# Side-chain swaps in an antibody Fv against Puccinia replication factor A protein 3

The starting design was an antibody Fv modelled against strands and loops of replication factor A protein 3 from Puccinia. Every structure and binding outcome here came from prediction; nothing was measured.

Target: MDVPTPRVSSSLLGQYVGQVVRISGKVISLSPELLIESSDGGQVTVGDSAACGTEITDEFIELVAKVETETRVKALDCSNLGDKYDLKLAQAVVDIIHNPNLRCERAPCF

Starting design: VH: QVQLQESGPGLVKPSETLSLTCTVSGFSVSQGYQHWVRQAPGKGLEWLGVIYYTGKTHYNTPFTSRLTISVDTSKNQFSLKLSSVTAADTAVYYCARFYIGQSYHWGQGTLVTVSS VL: EIVLTQSPDFQSVTPKEKVTITCRASQSVSNRLHWYQQKPDQSPKLLIKHADDLLSGIPSRFSGSGSGTDFTLTINSLEAEDAATYYCQQVKSKPKTFGQGTKLEIK

Modelled complex:
């Protein structure tokens, strides 16, 4: 049974160097390397974007990627999320996941 | 203010190679996806192929043996070569650039006639 | 290869009427279907991307719907300037095929 891939935003990348994460963002440019703006506003450089099986066609994408540095990841997979994806909501989900005070980890919470 | 302009010979002899160039301004050909589409007189649109920002190409099945799409970044151009043409290849040829968001742009088209 | 079949091939329409054009895919394209307008001697113009996402600058009388295999372009109150040929295009898989076109004329 696989552990779920953690969802992160750019400010968390330094904590996940060497690990595989999920990160959503707005596409800024495709070349020379894929550059996205993460849900928290930080920019992330994405290496090896050709490893994605899907054409990158939408303003918003989700990556499964291995973290290389605080600002750089290597793409393993990507998905198009449309042009109307809500980055504020995406960041709220990341905030809940990574803040024990917001996740209601004490039972019962819901 | 992205503009695309097709150029090349309007008349090509059968069995020869059709060669067209698309000159792009307002955007780099190394970004996004550069397409060729054609339309025979009185007929519908036919997708020919694409070159990706990575340099990878994909061609429509009937054209895989005859079609080459390439890019020249120094001139900000991309090109089409279609070998062994016949009268069936007579069409208006469009270059197009598709990117993300609202960046979907087409050239004006150029008629290429294949005739002896 | 995914074949797109449009209906009708041709329609003559009175101004201010509602027009519906359909596009059926031979296999699912999820929402990866675009609609284009092409007027005589002009290049195609993208109206709608991803089945229902109207591009900026396109009049609100145009709308799209559908997912999977069945898609519809609607013009709610036809204007004379809407006389054109309309094409659907699937962008789910290569080749990025087009439908055969639907020509609209004004009575």
């Amino acid at each position: 049974m696989d552990v779920p891939t953690p969802r992160v935003s750019s400010s968390l990348l330094g904590q996940y160097v060497g690990q595989v994460v999920r990160i959503s963002g707005k596409v800024i440019s495709l070349s020379p390397e894929l550059l996205i703006e993460s849900s928290d506003g930080g920019q992330v450089t994405v290496g090896d974007s050709a490893a994605c099986g899907t054409e990158i066609t939408d303003e918003f994408i989700e990556l499964v990627a291995k973290v290389e540095t605080e600002t750089r990841v290597k793409a393993l997979d990507c998905s198009n999320l449309g042009d109307k994806y809500d980055l504020k909501l995406a960041q709220a989900v990341v905030d809940i996941i990574h803040n024990p005070n917001l996740r209601c980890e004490r039972a019962p919470c819901f | 203010q992205v503009q695309l302009q097709e150029s090349g010979p309007g008349l090509v002899k059968p069995s020869e190679t059709l060669s067209l160039t698309c000159t792009v301004s307002g955007f780099s050909v190394s970004q996004g996806y550069q397409h060729w589409v054609r339309q025979a007189p009185g007929k519908g649109l036919e997708w020919l192929g694409v070159i990706y920002y990575t340099g990878k190409t994909h061609y429509n099945t009937p054209f895989t043996s005859r079609l080459t799409i390439s890019v020249d970044t120094s001139k900000n151009q991309f090109s089409l070569k279609l070998s062994s043409v016949t009268a069936a290849d007579t069409a208006v040829y469009y270059c197009a650039r598709f990117y993300i968001g609202q960046s979907y742009h087409w050239g004006q088209g150029t008629l290429v006639t294949v005739s002896s | 290869e995914i074949v797109l079949t449009q209906s009708p091939d041709f329609q003559s329409v009175t101004p201010k009427e509602k027009v519906t054009i359909t596009c059926r895919a031979s296999q699912s394209v999820s929402n990866r279907l675009h609609w284009y307008q092409q007027k005589p001697d002009q290049s195609p113009k993208l109206l709608i991307k991803h089945a229902d996402d109207l591009l900026s600058g396109i009049p609100s009388r145009f709308s799209g719907s559908g997912s999977g295999t069945d898609f519809t372009l609607t013009i709610n109150s036809l204007e004379a300037e809407d006389a054109a040929t309309y094409y659907c295009q699937q962008v789910k898989s290569k080749p990025k095929t087009f439908g055969q076109g639907t020509k609209l004329e004004i009575k």

Numbering is sequential along each chain; binder residues carry VH or VL, and unprefixed residues are the target's.

VH Tyr33, VH Tyr53 and VH Tyr99 gathered around Leu30, while VH Gln31 hydrogen-bonded to the nearby target backbone. Salt bridges joined VL Lys94 and VL Lys96 to Glu55, VL Arg32 to Asp58, VL Lys49 to Asp83, and VL Asp53 to Lys84. Each mutant was built on and compared with the best design so far, called the template.

1. VH Y99F left predicted affinity about the same. This CDR-H3 ring lost its hydrogen bond to the Leu30 backbone but still lay against that residue, suggesting that the hydroxyl was dispensable. The template stayed.

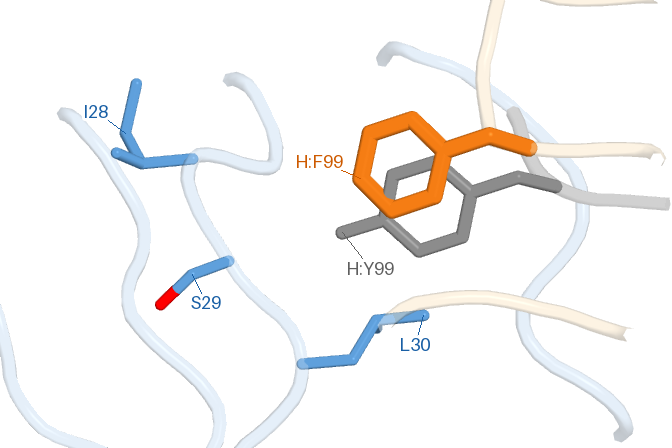
VH Y99F is shown beside Ile28, Ser29 and Leu30, with the old side chain gray, the new one orange and target residues blue. In every panel, a dashed line is a polar contact in that particular model; only those that persist from model to model count as bonds in the text.

2. VH Y52H had a neutral predicted effect and was not kept. In CDR-H2, the tyrosine had touched and hydrogen-bonded to Glu55, whereas histidine only grazed it. That bond apparently contributed little.

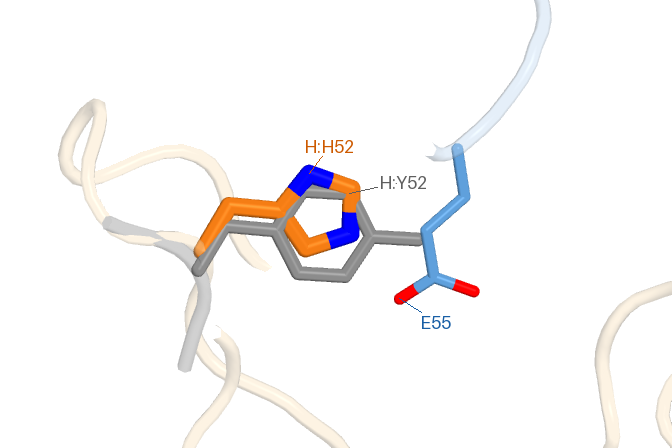
VH Y52H is shown beside Glu55.

3. With VH I100P, predicted affinity rose, and the mutant became the template. Proline kept the isoleucine's contacts with Thr57 and Asp58 and traded Val27 for Leu30 and Ile56. VH Gln31 gained a hydrogen bond to Ser29 and VH Phe98 met Thr57, although VH Ser30 released Ser31 and VH Tyr33 left Leu30. The rigid ring may have held CDR-H3 in a shape that suited the target loop.

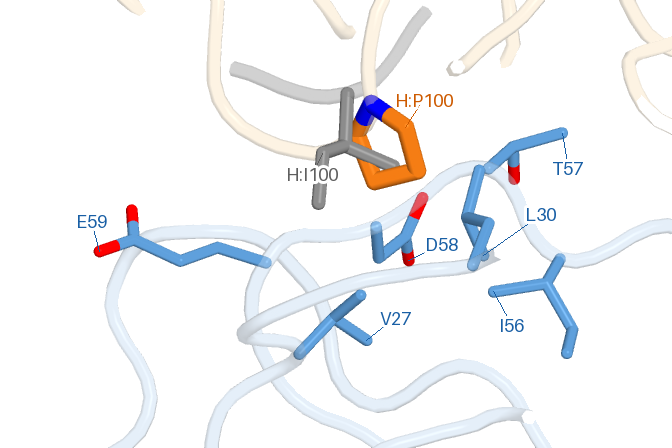
VH I100P is shown among Val27, Leu30 and Ile56 through Glu59.

4. VH Y52T with VL K94Y had a positive predicted effect, and both were carried forward. VH position 52 only skimmed Glu55 before and after. In CDR-L3, tyrosine replaced a salt bridge to Glu55 with a hydrogen bond and packing, which may have suited it better than charge alone. The salt bridges of VL Lys96 and VL Asp53 disappeared, as did VH Tyr33's contact with Glu55. Neither swap was tested alone.

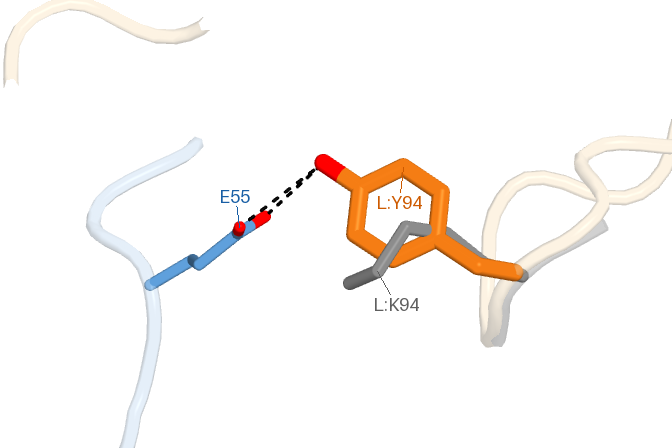
VL K94Y is shown beside Glu55.

5. For VH Y33H with VL R32L, predicted affinity fell sharply. The tyrosine had hydrogen-bonded to the Ile56 backbone, and the arginine had paired with Asp58. Leucine cannot form that salt bridge, but the mutant could not be placed reliably, so its contacts offered no explanation.

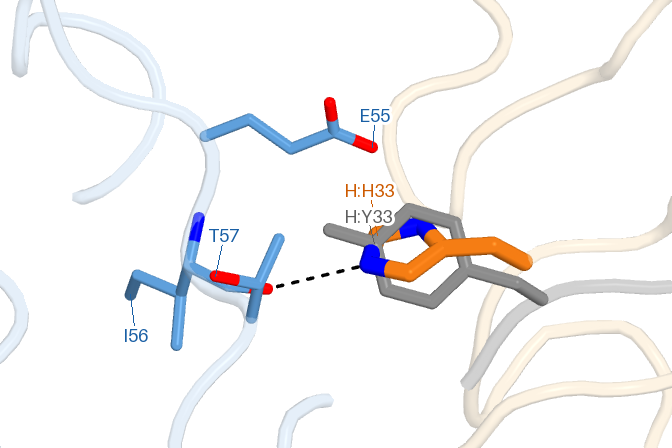
VH Y33H is shown with Glu55, Ile56 and Thr57.

6. VH Y33F with VH G101A made little difference to predicted affinity. In CDR-H1, phenylalanine gave up the Ile56 backbone bond and rested against Glu55, Ile56 and Thr57. Alanine reached Glu59, which glycine had only brushed. New packing may have offset the lost bond, and the template stayed.

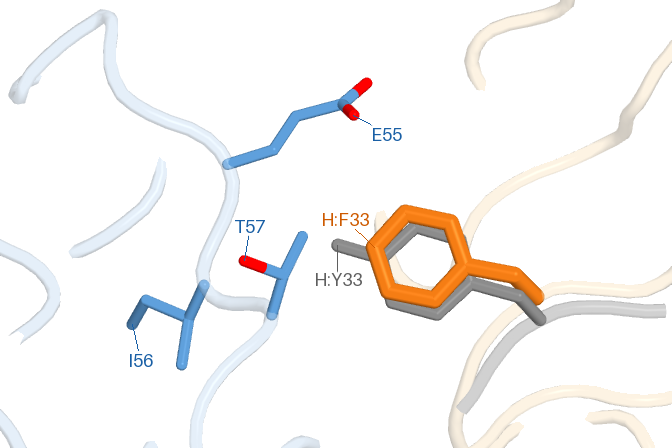
VH Y33F is shown with Glu55, Ile56 and Thr57.

7. VH Y33T with VH F98L gave lower predicted affinity. Threonine lost the Ile56 backbone bond and scarcely reached Glu55, while leucine lost the phenylalanine's contact with Thr57. VH Gln31 gained packing against Leu30, but removing both rings probably left this area poorly filled.

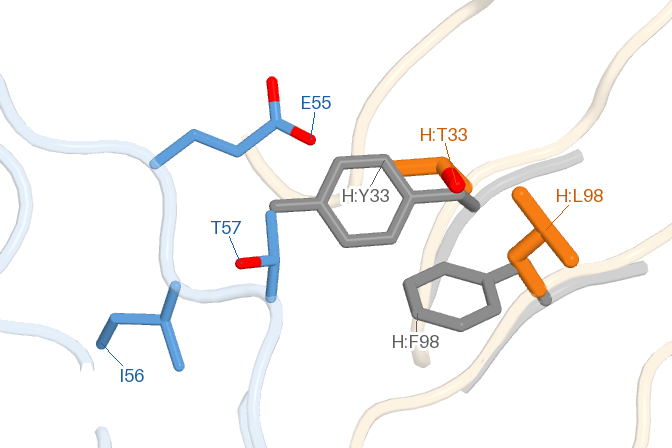
VH Y33T and VH F98L are shown with Glu55, Ile56 and Thr57.

8. For VH S30Y with VH Y33K, the predicted effect was strongly negative. The serine had been at the edge of Ser31, and VH Tyr33 had bonded to the Ile56 backbone. No dependable arrangement emerged for the mutant, leaving open whether added bulk, added charge or the lost ring was responsible.

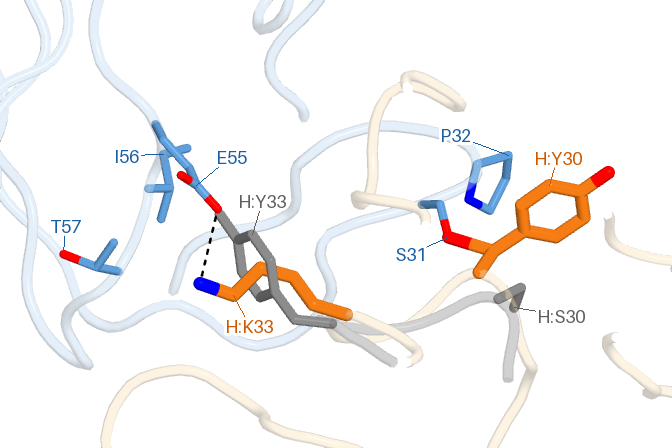
VH Y33K and VH S30Y are shown with Ser31, Pro32 and Glu55 through Thr57.

9. When VH Y33F was paired with VH Y99F, predicted affinity rose, giving a new template. The tyrosines had been bonded to the backbones of Ile56 and Ile28, respectively. Without the hydroxyls, VH Phe33 leaned on Glu55, and VH Phe99 spread from Leu30 across Val27, Ile28 and Ser29, perhaps fitting this largely nonpolar stretch more closely. Each swap had appeared in a neutral mutant, so the gain seemed to depend on their combination or context.

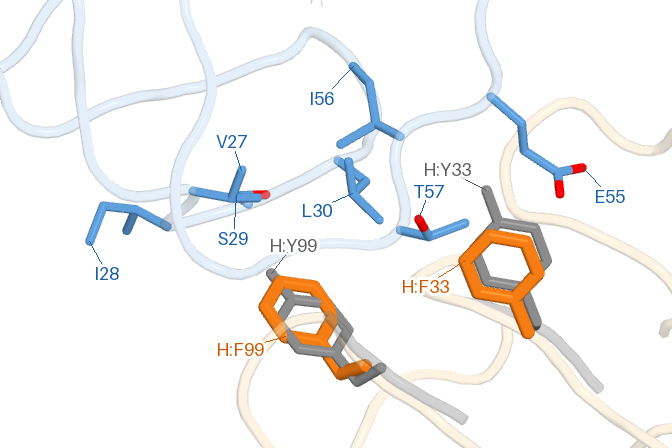
VH Y99F and VH Y33F are shown with Val27 through Leu30 and Glu55 through Thr57.

10. VH Q31F with VH P100S gave much lower predicted affinity. Phenylalanine touched Ser29 and Leu30 but lacked the glutamine's hydrogen bonds. Serine left proline's contacts with Leu30 and Thr57, stayed on Asp58 and bonded to the Glu59 backbone. VH Phe99 also slipped off Ile28 and Ser29. Lost bonds and a looser CDR-H3 may both have contributed.

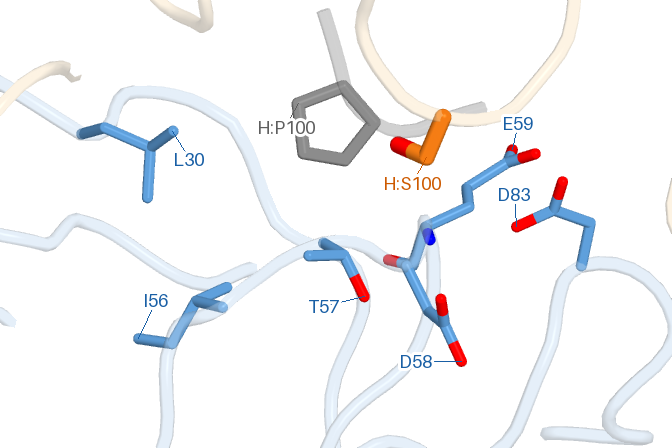
VH P100S is shown with Leu30, Ile56 through Glu59, and Asp83.

11. After VH S30N with VH F98Q, predicted affinity held level. Asparagine met Ser31 more fully than serine had, while glutamine lost the ring's contact with Thr57. These changes were either minor or offsetting, and neither was kept.

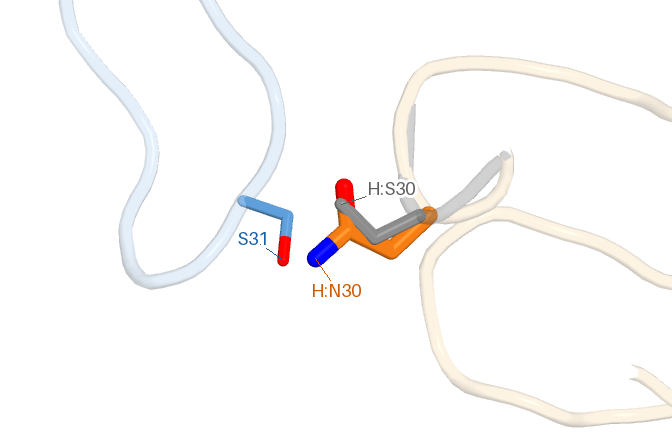
VH S30N is shown beside Ser31.

12. VH Q31I had a negative predicted effect. Glutamine had hydrogen-bonded to Ser29 and the backbone of Leu30 and Ser31; isoleucine hardly reached Ser31, and VH Phe99 lost Val27. This single swap suggested that the exposed target backbone favored a polar partner.

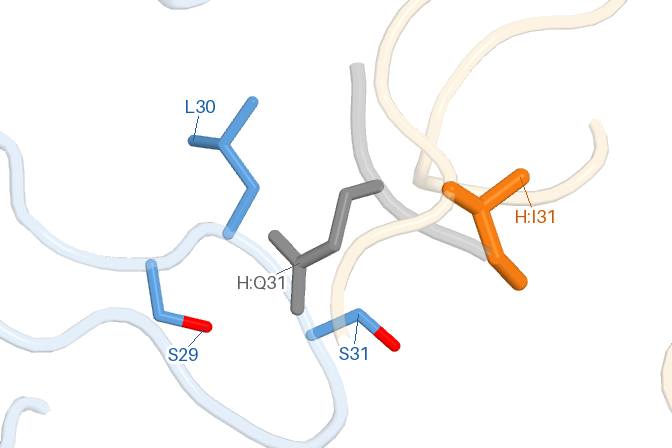
VH Q31I is shown with Ser29, Leu30 and Ser31.

13. With VH H58K and VL Y94K, predicted affinity fell. VH position 58 lost its marginal contact with Glu55, while VL Lys94 restored a salt bridge there in place of tyrosine's hydrogen bond and packing. VH Phe99 also withdrew from Ile28 and Ser29. The result fitted a preference for tyrosine beside Glu55 without isolating it.

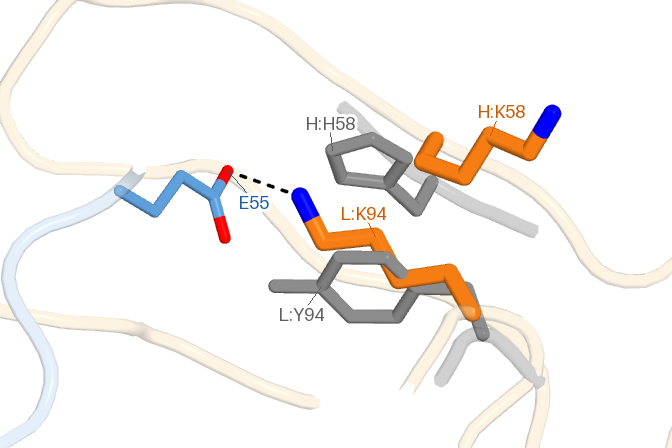
VL Y94K and VH H58K are shown beside Glu55.

14. VH Q31A with VH G101R lowered predicted affinity. Alanine removed the glutamine's hydrogen bonds. Where glycine had made only glancing contacts, arginine pressed against Glu59 and the similarly charged Lys26. Repulsion was plausible, though losing glutamine might have been enough.

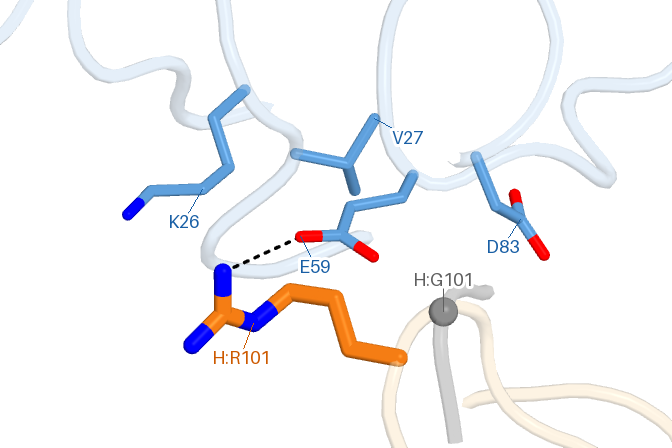
VH G101R is shown with Lys26, Val27, Glu59 and Asp83.

15. For VH G32W with VL R32L, predicted affinity was far lower. Tryptophan lodged against Leu30 and Ile56, where glycine had merely grazed Leu30, and leucine abandoned the Asp58 salt bridge. VH Gln31 and VH Phe99 both lost some packing. Crowding and the missing charge could each have mattered.

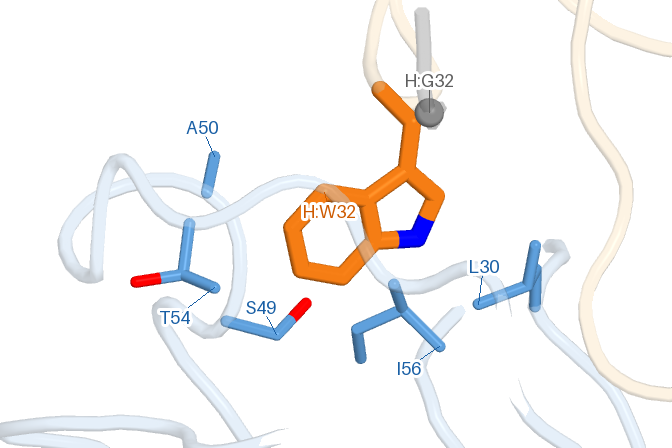
VH G32W is shown with Leu30, Ser49, Ala50, Thr54 and Ile56, with the old binder overlaid on the new pose.

16. VH F98H left predicted affinity essentially unchanged, and the template stayed. Histidine did not maintain phenylalanine's contact with Thr57, which therefore seemed expendable. This pointed toward VH Y33T as the likelier cause of the loss in mutant 7.

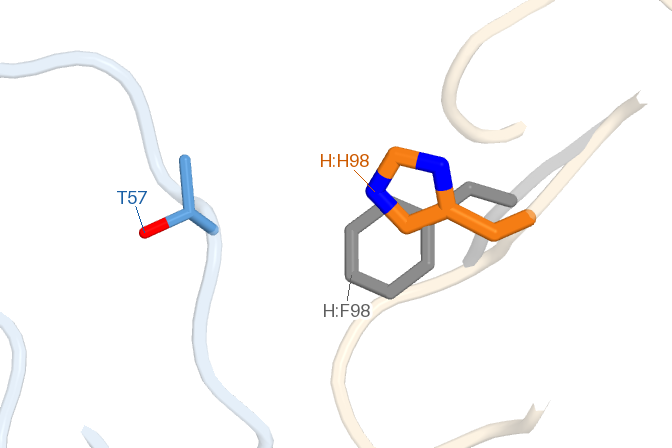
VH F98H is shown beside Thr57.

17. VH F99L with VL Y94R had a large negative predicted effect. Leucine lost the ring's whole footprint from Val27 to Leu30, and arginine replaced tyrosine's contacts at Glu55 with a salt bridge. Both sites may have needed a broad aromatic surface, but their contributions could not be separated.

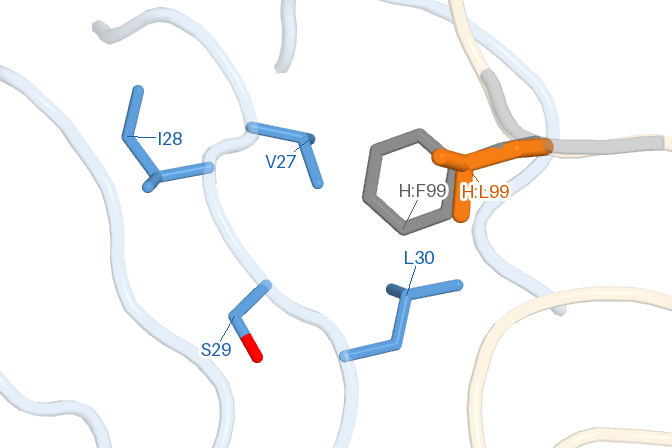
VH F99L is shown with Val27, Ile28, Ser29 and Leu30.

18. With VH G32L, predicted affinity fell. Glycine had sat just within reach of Leu30; leucine made no lasting target contact, and VH Phe99 lost Val27 and Ile28, although VH Phe33 gained Thr57. As with tryptophan, bulk here appeared to disturb neighboring residues.

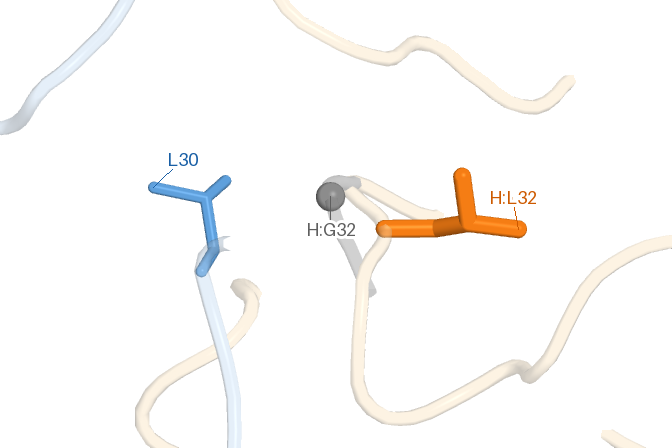
VH G32L is shown beside Leu30.

The best design was mutant 9, carrying VH Y33F, Y52T, Y99F and I100P, together with VL K94Y. Its predicted affinity was far higher than the starting design's, and its interface was modelled with confidence.

Final design: VH: QVQLQESGPGLVKPSETLSLTCTVSGFSVSQGFQHWVRQAPGKGLEWLGVITYTGKTHYNTPFTSRLTISVDTSKNQFSLKLSSVTAADTAVYYCARFFPGQSYHWGQGTLVTVSS VL: EIVLTQSPDFQSVTPKEKVTITCRASQSVSNRLHWYQQKPDQSPKLLIKHADDLLSGIPSRFSGSGSGTDFTLTINSLEAEDAATYYCQQVKSYPKTFGQGTKLEIK

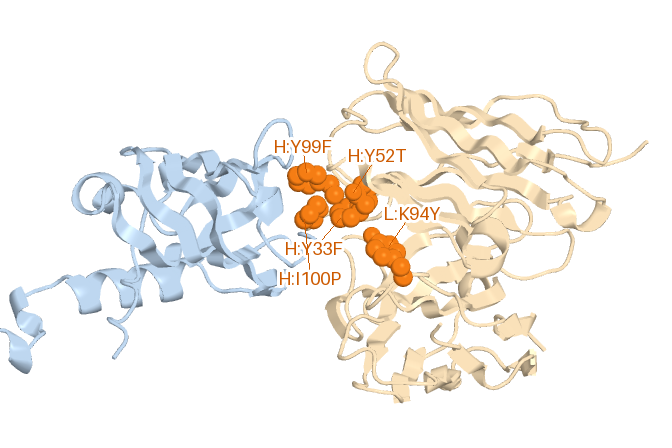
The whole final complex is shown with the target pale blue, the binder pale orange and side chains differing from the start as orange spheres.

Along Val27 to Ser31, the predictions favored a flat ring at VH 99 and a hydrogen-bonding glutamine at VH 31. Along Glu55 to Asp58, they favored proline at VH 100, phenylalanine or tyrosine at VH 33, tyrosine at VL 94 and arginine at VL 32, although the last three preferences rested on paired swaps. VH Tyr53 and the VL contacts with Asp83 and Lys84 completed the modelled interface but were never varied, while VH 52 and VH 98 tolerated change.

The predictions argued against bulk at VH Gly32 and nonpolar replacements for VH Gln31. Less directly, they disfavored giving up the six-membered rings at VH 33 and VH 99, or trading VL Tyr94 for a positive charge, even though that charge could pair with Glu55.